# A helical minibinder against PhoB

The starting design was an 85-residue minibinder with two of its helices laid against the phosphate regulon transcriptional regulatory protein PhoB (SphR) from Desulfurella.

Target sequence: MFNILIVEDEETISHLIEFNLNKEGFRTVVAEDANYAMLLLKDFIPNLIILDLMLPGLQGEDFLRLIKTKKEYKDIAVIILSAKSQESVITKLLTDGADDYIVKPFSIKVLIAKIKALLRRIEKKDNILRYDGIELDLNTFSAYLDNKTLDLTTKEFELVSLFLSNPNKIFSREELFSRIWGYENQVQTRTVDVHISSLRKKLSSKANIIKSKPKVGYGFIL

Starting design: SREEREIRLAEDALDDVMELIRELESSGGDGGSEENRELLRIAIKMFESLYELYEELLRRYGLRNYRSPRYDRLERFYDRLRRRR

A model of the two together, with the target as the first chain:
């Protein structure tokens, strides 16, 4: 699920990190220098970068500053691998946008703990959906309308979650059935209509956010 | 192919850094901050390193493509950076 870019020129270190992160269920990609890391960033956006400061060619500090200037990359979490533990060096790296650091030689267990801590913050941030007084907390499966509890069934929650995650998209009734009730089940589009009707009643004054397009389906148009 | 994809990614990365350099040069007339001048130096270094990687990839893969407008633009930009230093 989470993608981690490892920027490290020493193969022994990069393989050790990669092996252990893969065991923890992370997907990893290794770049041996800043040039290749920049190339890979055009291919995918990682959730976290592990960045060695001492790289051949462009230094890790310079790479950090460069990626933090770009809107596409500035929010990627960065952990620095550093041979230096001086307070002034660490403070500068954090000021330049690093989220954490670890000093070489390092414990792989400590590195994994730091990675998980940063990724928990990303997960928490990404699991709250809000629009126009409607709030869904995907961690607790809680729904609110204008700060008051909104009592949704599981299927109603899944429908609103799907719509909020795909704003301005109209889903066919067949697609909604397959996504919410499962692709292995025989499509029953009437079931979708019943749940949309119930959901509209519960949304009350906000019911008009669910748009119906004749012969097409349903969605949130924001 | 994988080789063609890697070349395209390198070209995309070079375009991004070229645009950053142009932005820093235009916003940093003589009124640019010390931070912008340092970022400009870093961006130029990155472009030059990426360009060298790009040429190595083309040679390694035997992809002596025809002179495309994209290749020509990047080559001209690289030559300008080298001359101004």
């Amino acid at each position: 699920m989470f993608n981690i870019l490892i920027v490290e020129d020493e193969e022994t270190i990069s393989h050790l990190i990669e092996f252990n992160l893969n065991k923890e269920g992370f997907r990893t990609v290794v770049a041996e220098d800043a040039n290749y890391a920049m190339l890979l960033l055009k291919d995918f956006i990682p959730n976290l970068i592990i960045l060695d400061l001492m790289l051949p060619g462009l230094q890790g500090e310079d790479f950090l500053r460069l990626i933090k200037t770009k809107k596409e990359y500035k929010d990627i979490a960065v952990i620095i691998l550093s041979a230096k533990s001086q307070e002034s060096v660490i403070t500068k790296l954090l000021t330049d946008g690093a989220d954490d650091y670890i000093v070489k030689p390092f414990s792989i267990k400590v590195l994994i703990a730091k990675i998980k801590a940063l990724l928990r913050r990303i997960e928490k941030k990404d699991n709250i959906l809000r629009y126009d007084g409607i709030e869904l907390d995907l961690n607790t499966f809680s729904a609110y309308l204008d700060n008051k509890t909104l009592d949704l069934t599981t299927k109603e929650f899944e429908l609103v979650s799907l719509f909020l995650s795909n704003p301005n998209k109209i889903f066919s009734r067949e697609e909604l059935f397959s996504r919410i009730w499962g692709y292995e089940n025989q499509v029953q589009t009437r079931t979708v209509d019943v749940h949309i009707s119930s959901l509209r009643k519960k949304l009350s004054s906000k019911a008009n956010i669910i748009k119906s397009k004749p012969k097409v389906g349903y969605g949130f148009i924001l | 192919s994988r080789e063609e994809r890697e070349i395209r990614l390198a070209e995309d990365a070079l375009d991004d850094v070229m645009e950053l350099i142009r932005e820093l040069e235009s916003s940093g007339g003589d009124g640019g901050s010390e931070e912008n001048r340092e970022l400009l130096r870093i961006a130029i270094k990155m472009f030059e390193s990426l360009y060298e990687l790009y040429e190595e990839l083309l040679r390694r893969y035997g992809l002596r493509n025809y002179r495309s407008p994209r290749y020509d633009r990047l080559e001209r930009f690289y030559d300008r950076l080298r001359r101004r230093r």

On binder helix 1, Arg5 and Asp16 formed salt bridges with target Asp43 and Lys42, while Leu9 rested on target Leu39, Lys42 and Asp43. Helix 2 presented a row of nonpolar side chains, running from binder Leu39 beside target Thr69 to binder Leu53 beside target Asn35. All structures and outcomes here came from computation, and none was measured experimentally.

## The flanks of target Leu39

The first design combined A10L and A13P. Binder Ala10 had grazed target Leu39, and Ala13 had grazed target Met38, Leu39 and Lys42. The pair was predicted to weaken binding greatly, and no reliable pose emerged. Proline may have disrupted helix 1, or leucine may have crowded the interface.

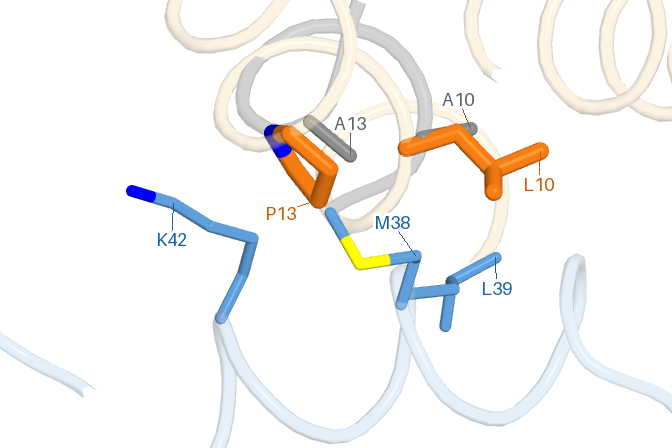
A13P and A10L overlaid on the earlier pose, with old side chains in gray, new ones in orange and target Met38, Leu39 and Lys42 in blue. In every panel, a dashed line is a polar contact in that particular model; the text goes by what most predictions agree on, which may be fewer bonds.

Next came E38W and S49Y. Binder Glu38 had sat near the like charge of target Asp62, and Ser49 had brushed target Asn35. The design came out behind in the prediction. Trp38 lay against target Arg65, and Tyr49 against target Asn35, Gly57 and Leu58, so the new contacts did not explain the loss.

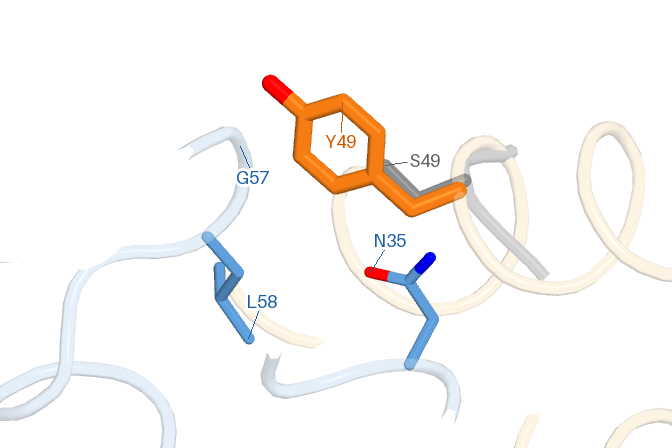
S49Y with target Asn35, Gly57 and Leu58.

E35D shortened a binder glutamate that had no lasting contact, and L53Y replaced the leucine on target Asn35. The calculation favored this design, which became the running best. Tyr53 covered target Asn35 and Leu39, while Asp35 only skimmed target Arg65. Binder Ala10 settled on target Leu39, Met46 reached target Asn35, and Ser49 hydrogen-bonded to that same asparagine, although Glu6 lost its hydrogen bond to target Tyr36. The broad ring plausibly improved the fit, but neither edit was tested alone.

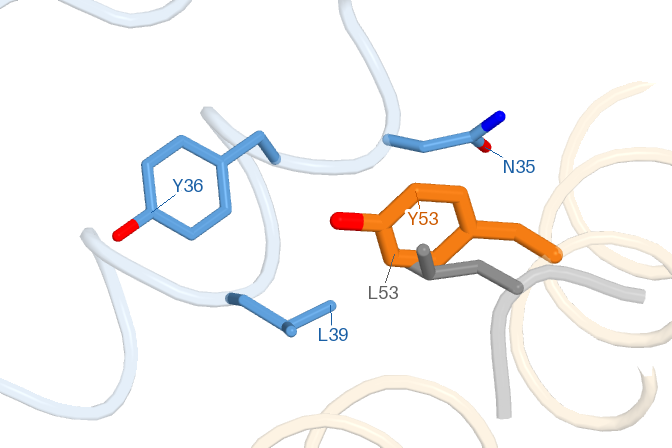
L53Y with target Asn35, Tyr36 and Leu39.

## The edges at target Asp43 and Thr69

R5F replaced the arginine paired with target Asp43, and D35I replaced the aspartate just reaching target Arg65. The result was a large predicted loss, with no dependable pose. Both edits put nonpolar groups beside charged target residues, which probably suited neither site.

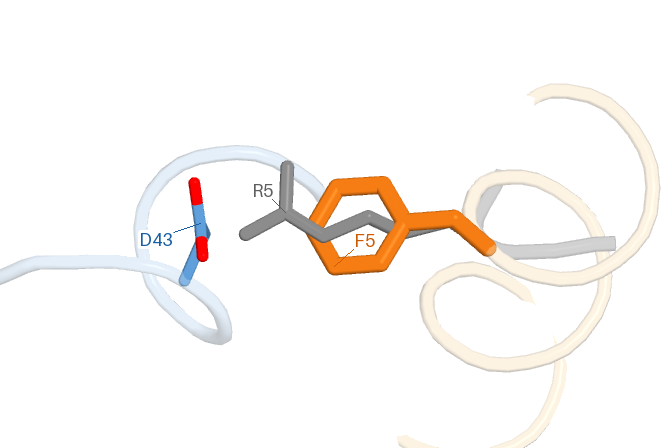
R5F with target Asp43.

V17I enlarged a valine that grazed target Met38, and L39F changed the binder leucine then resting on target Arg65 and Thr69. This design fell far behind in the prediction. Ile17 still only grazed Met38, and Phe39 kept Thr69 alone. Binder Ala13 shifted from target Met38 to Lys42, while binder Asp16 and Met46 lost their packing on target Lys42 and Asn35, respectively. The extra bulk may have nudged both helices out of place.

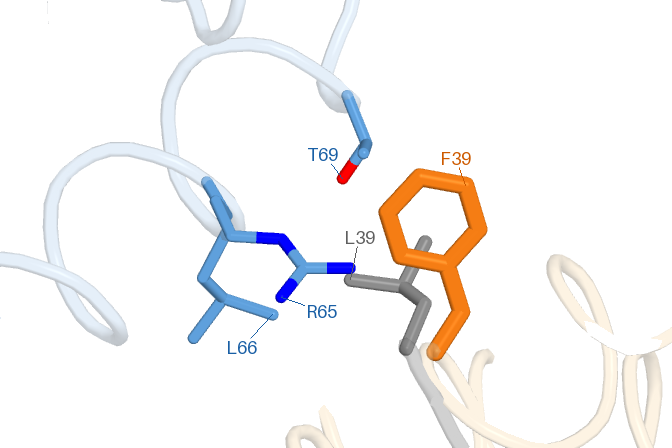
L39F with target Arg65, Leu66 and Thr69.

## The patch around target Asn35 and Met38

L50F and Y53Q were tried together. Binder Leu50 had pressed against target Asn35 and hydrogen-bonded to it through the backbone, while Tyr53 had covered target Asn35 and Leu39. The calculation strongly disfavored the pair and gave no trustworthy pose. Crowding at position 50 and the smaller nonpolar surface at 53 were both possible causes.

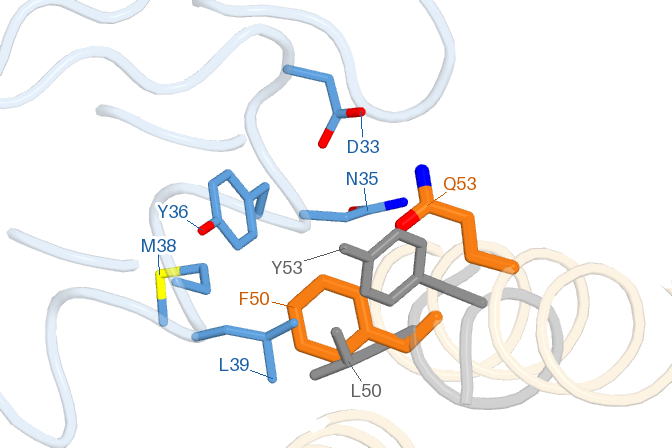
L50F and Y53Q with target Asp33, Asn35, Tyr36, Met38 and Leu39.

A13P was then paired with L50H, changing the binder residues that lay on target Met38 and Asn35, respectively. Binding was predicted to weaken sharply, and the binder could not be placed with confidence. Proline cannot donate a helical backbone hydrogen bond, and histidine is a polar, rigid substitute for leucine, so either could have been responsible.

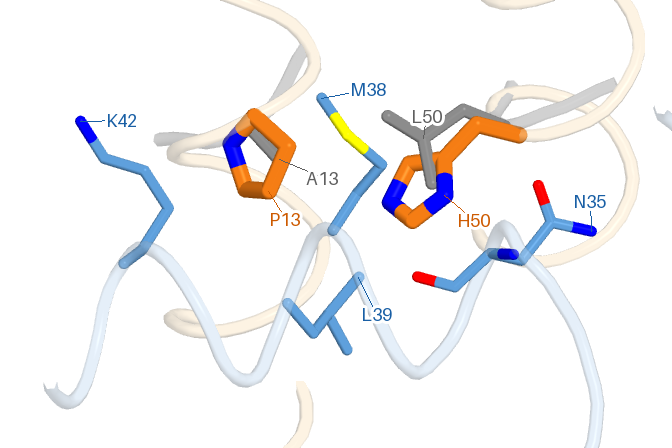
A13P and L50H overlaid on the earlier pose, with target Asn35, Met38, Leu39 and Lys42.

R5V and M46Q altered the arginine bridging to target Asp43 and the methionine nestled among target Asn35, Met38, Leu58 and Leu66. The predicted loss was large. Val5 made no lasting contact. Gln46 hydrogen-bonded to Asn35 and kept both leucines, but neither it nor binder Ala13 still packed against Met38. A new salt bridge from binder Asp16 to target Lys70 apparently could not offset the missing arginine, the polar amide in a greasy patch, or both.

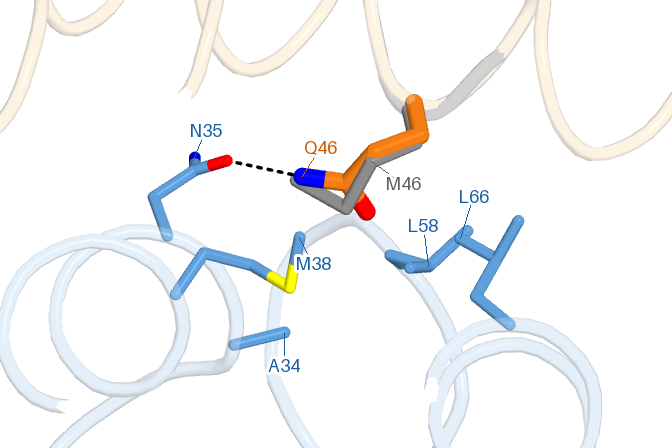
M46Q with target Ala34, Asn35, Met38, Leu58 and Leu66.

A13Y and L39W put large rings where binder Ala13 had met target Met38 and binder Leu39 had met target Arg65 and Thr69. The design came out far behind in the prediction, without a credible pose. One or both sites probably lacked room for an aromatic side chain.

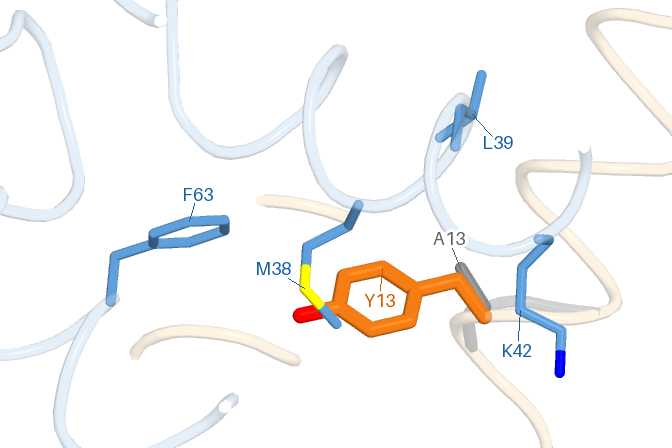
A13Y overlaid on the earlier pose, with target Met38, Leu39, Lys42 and Phe63.

## The contacts at target Asp43, Leu66 and Leu39

R5A trimmed the partner of target Asp43, and A43G trimmed a binder alanine that brushed target Leu66. The calculation heavily disfavored them. Ala5 had no steady contact, Gly43 still brushed Leu66, and binder Met46 slipped off target Asn35. Every replacement of Arg5 had accompanied a large predicted loss, suggesting that its salt bridge mattered, although glycine could also have loosened helix 2 here.

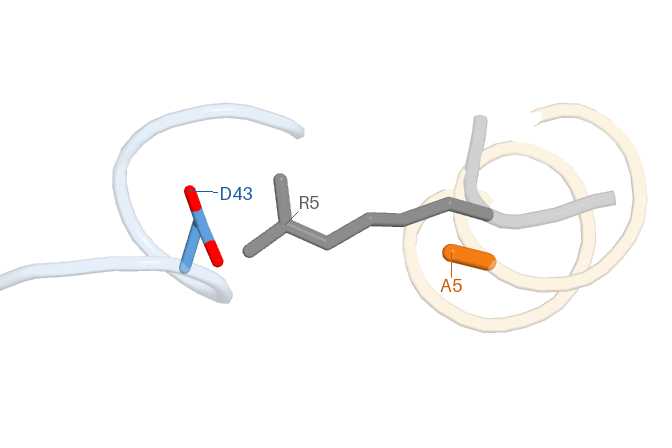
R5A with target Asp43.

Y53H changed the ring lying on target Asn35 and Leu39, and R80Y changed a helix 3 arginine with no regular target contact. A large predicted loss followed, and the pose was uncertain. The smaller, more polar histidine may have covered target Leu39 poorly, though an indirect effect of Tyr80 could not be excluded.

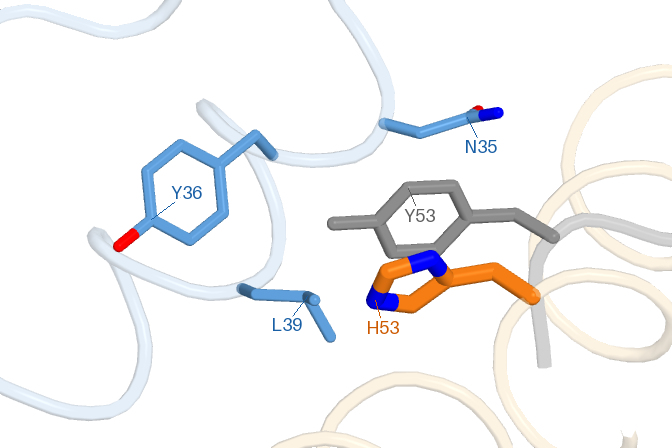
Y53H with target Asn35, Tyr36 and Leu39.

E38N replaced a glutamate that, in the running best, formed a salt bridge with target Arg65, and Y53M replaced the tyrosine on target Asn35 and Leu39. The pair was predicted to weaken binding. Met53 kept both contacts, but Asn38 held none. Binder Glu6 regained its hydrogen bond to target Tyr36, while target Asn35 lost its packing with binder Met46 and its hydrogen bond to the Leu50 backbone. The missing charge, the missing ring or both may have been costly.

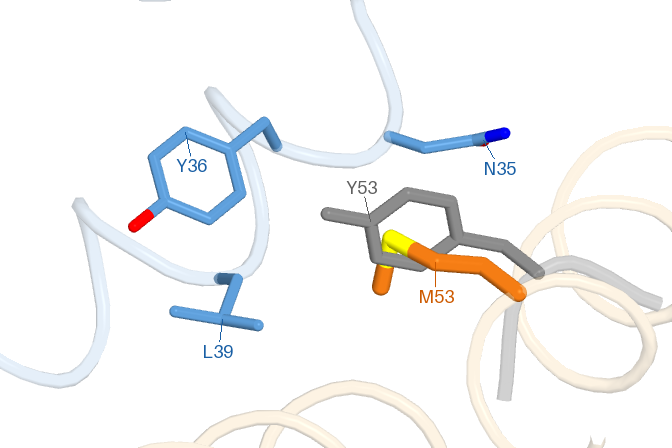
Y53M with target Asn35, Tyr36 and Leu39.

## The middle of helix 2 and the periphery

M46A cut back the methionine touching target Asn35, Met38, Leu58 and Leu66, and L57I changed a leucine that skimmed target Leu39. This design came out ahead in the prediction and became the running best. Ala46 touched only Leu58, and Ile57 still skimmed Leu39. Binder Asp16 and Asp35 gained salt bridges with target Lys70 and Arg65, and Tyr53 extended onto target Tyr36. Binder Lys45 left target Leu58, and the Leu50 backbone hydrogen bond disappeared. A small nonpolar residue at 46 may have let the helices reseat, though the two edits were not separated.

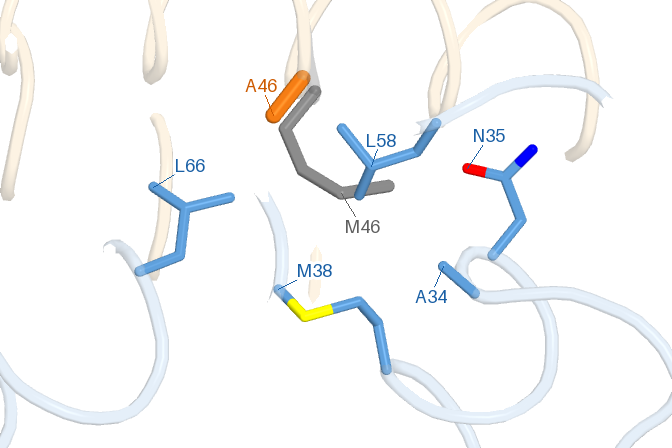
M46A with target Ala34, Asn35, Met38, Leu58 and Leu66.

R22Q and R85Q neutralized two binder arginines, in helix 1 and at the C terminus, that had no persistent target contact. Predicted binding was essentially unchanged, and the running best was kept. Neither glutamine engaged the target, consistent with both positions lying outside the interface.

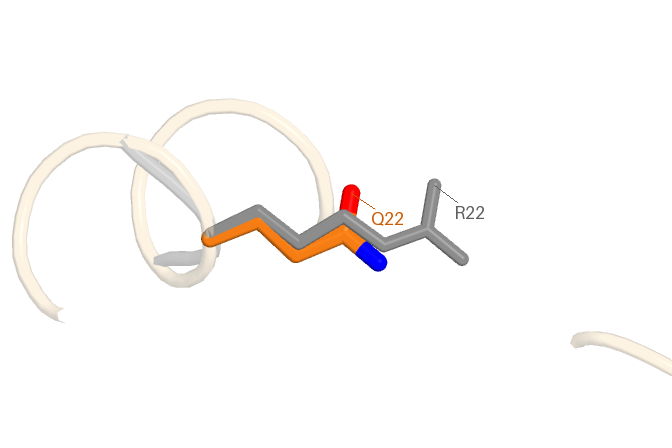
R22Q, with no target residue near enough to be drawn.

D12N changed an aspartate lying against target Lys42, and L50I changed the leucine on target Asn35. The design was disfavored by the calculation. Asn12 stayed on Lys42, while Ile50 contacted target Met38 instead of Asn35. Removing a negative charge beside the lysine, or altering the side-chain shape at 50, could account for the loss.

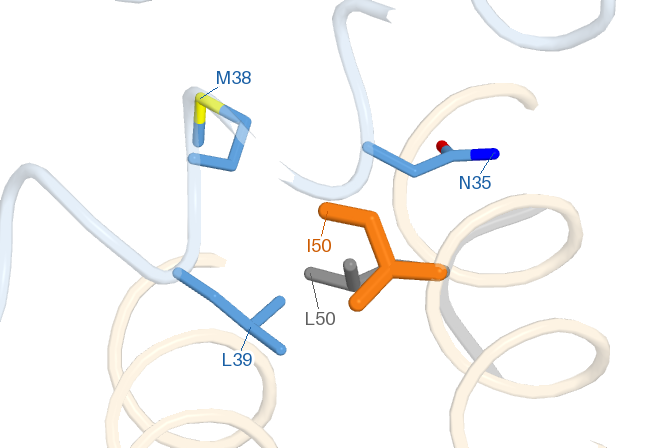
L50I with target Asn35, Met38 and Leu39.

## The overall interface

The best design carried E35D, M46A, L53Y and L57I. It came out far ahead of the start in the prediction, with a confidently modelled interface.

Final design: SREEREIRLAEDALDDVMELIRELESSGGDGGSEDNRELLRIAIKAFESLYEYYEEILRRYGLRNYRSPRYDRLERFYDRLRRRR

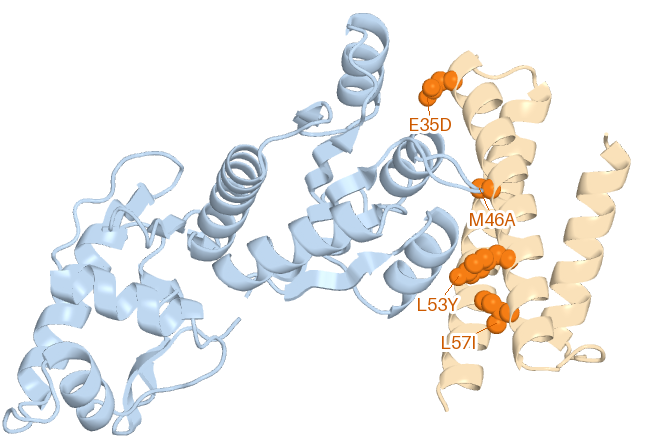
The final complex, with the target in pale blue, the binder in pale orange and the side chains that differ from the start as orange spheres.

Because edits came in pairs, preferences at single positions remained inferences. The predictions favored complementary charges around the rim: binder Arg5 at target Asp43, Asp12 and Asp16 near target Lys42, Asp16 also reaching target Lys70, Asp35 at target Arg65, and Lys45 at target Asp62.

Within that rim, the favored design used aliphatic side chains, with binder Leu9 and Ala10 on target Leu39, binder Leu39 on target Thr69, Ile42 on target Asp62, Arg65 and Leu66, and Ala46 on target Leu58. Target Asn35 was met by a hydrogen bond from binder Ser49 and by Leu50 and Tyr53, whose ring also spanned target Tyr36 and Leu39.

The predictions argued against removing Arg5, placing proline or a bulky ring at binder position 13, putting aromatics at 39, and replacing Leu50 or Tyr53. Extra contact alone was not rewarded: a design with two added rings fell behind, while one that shrank Met46 to alanine came out ahead.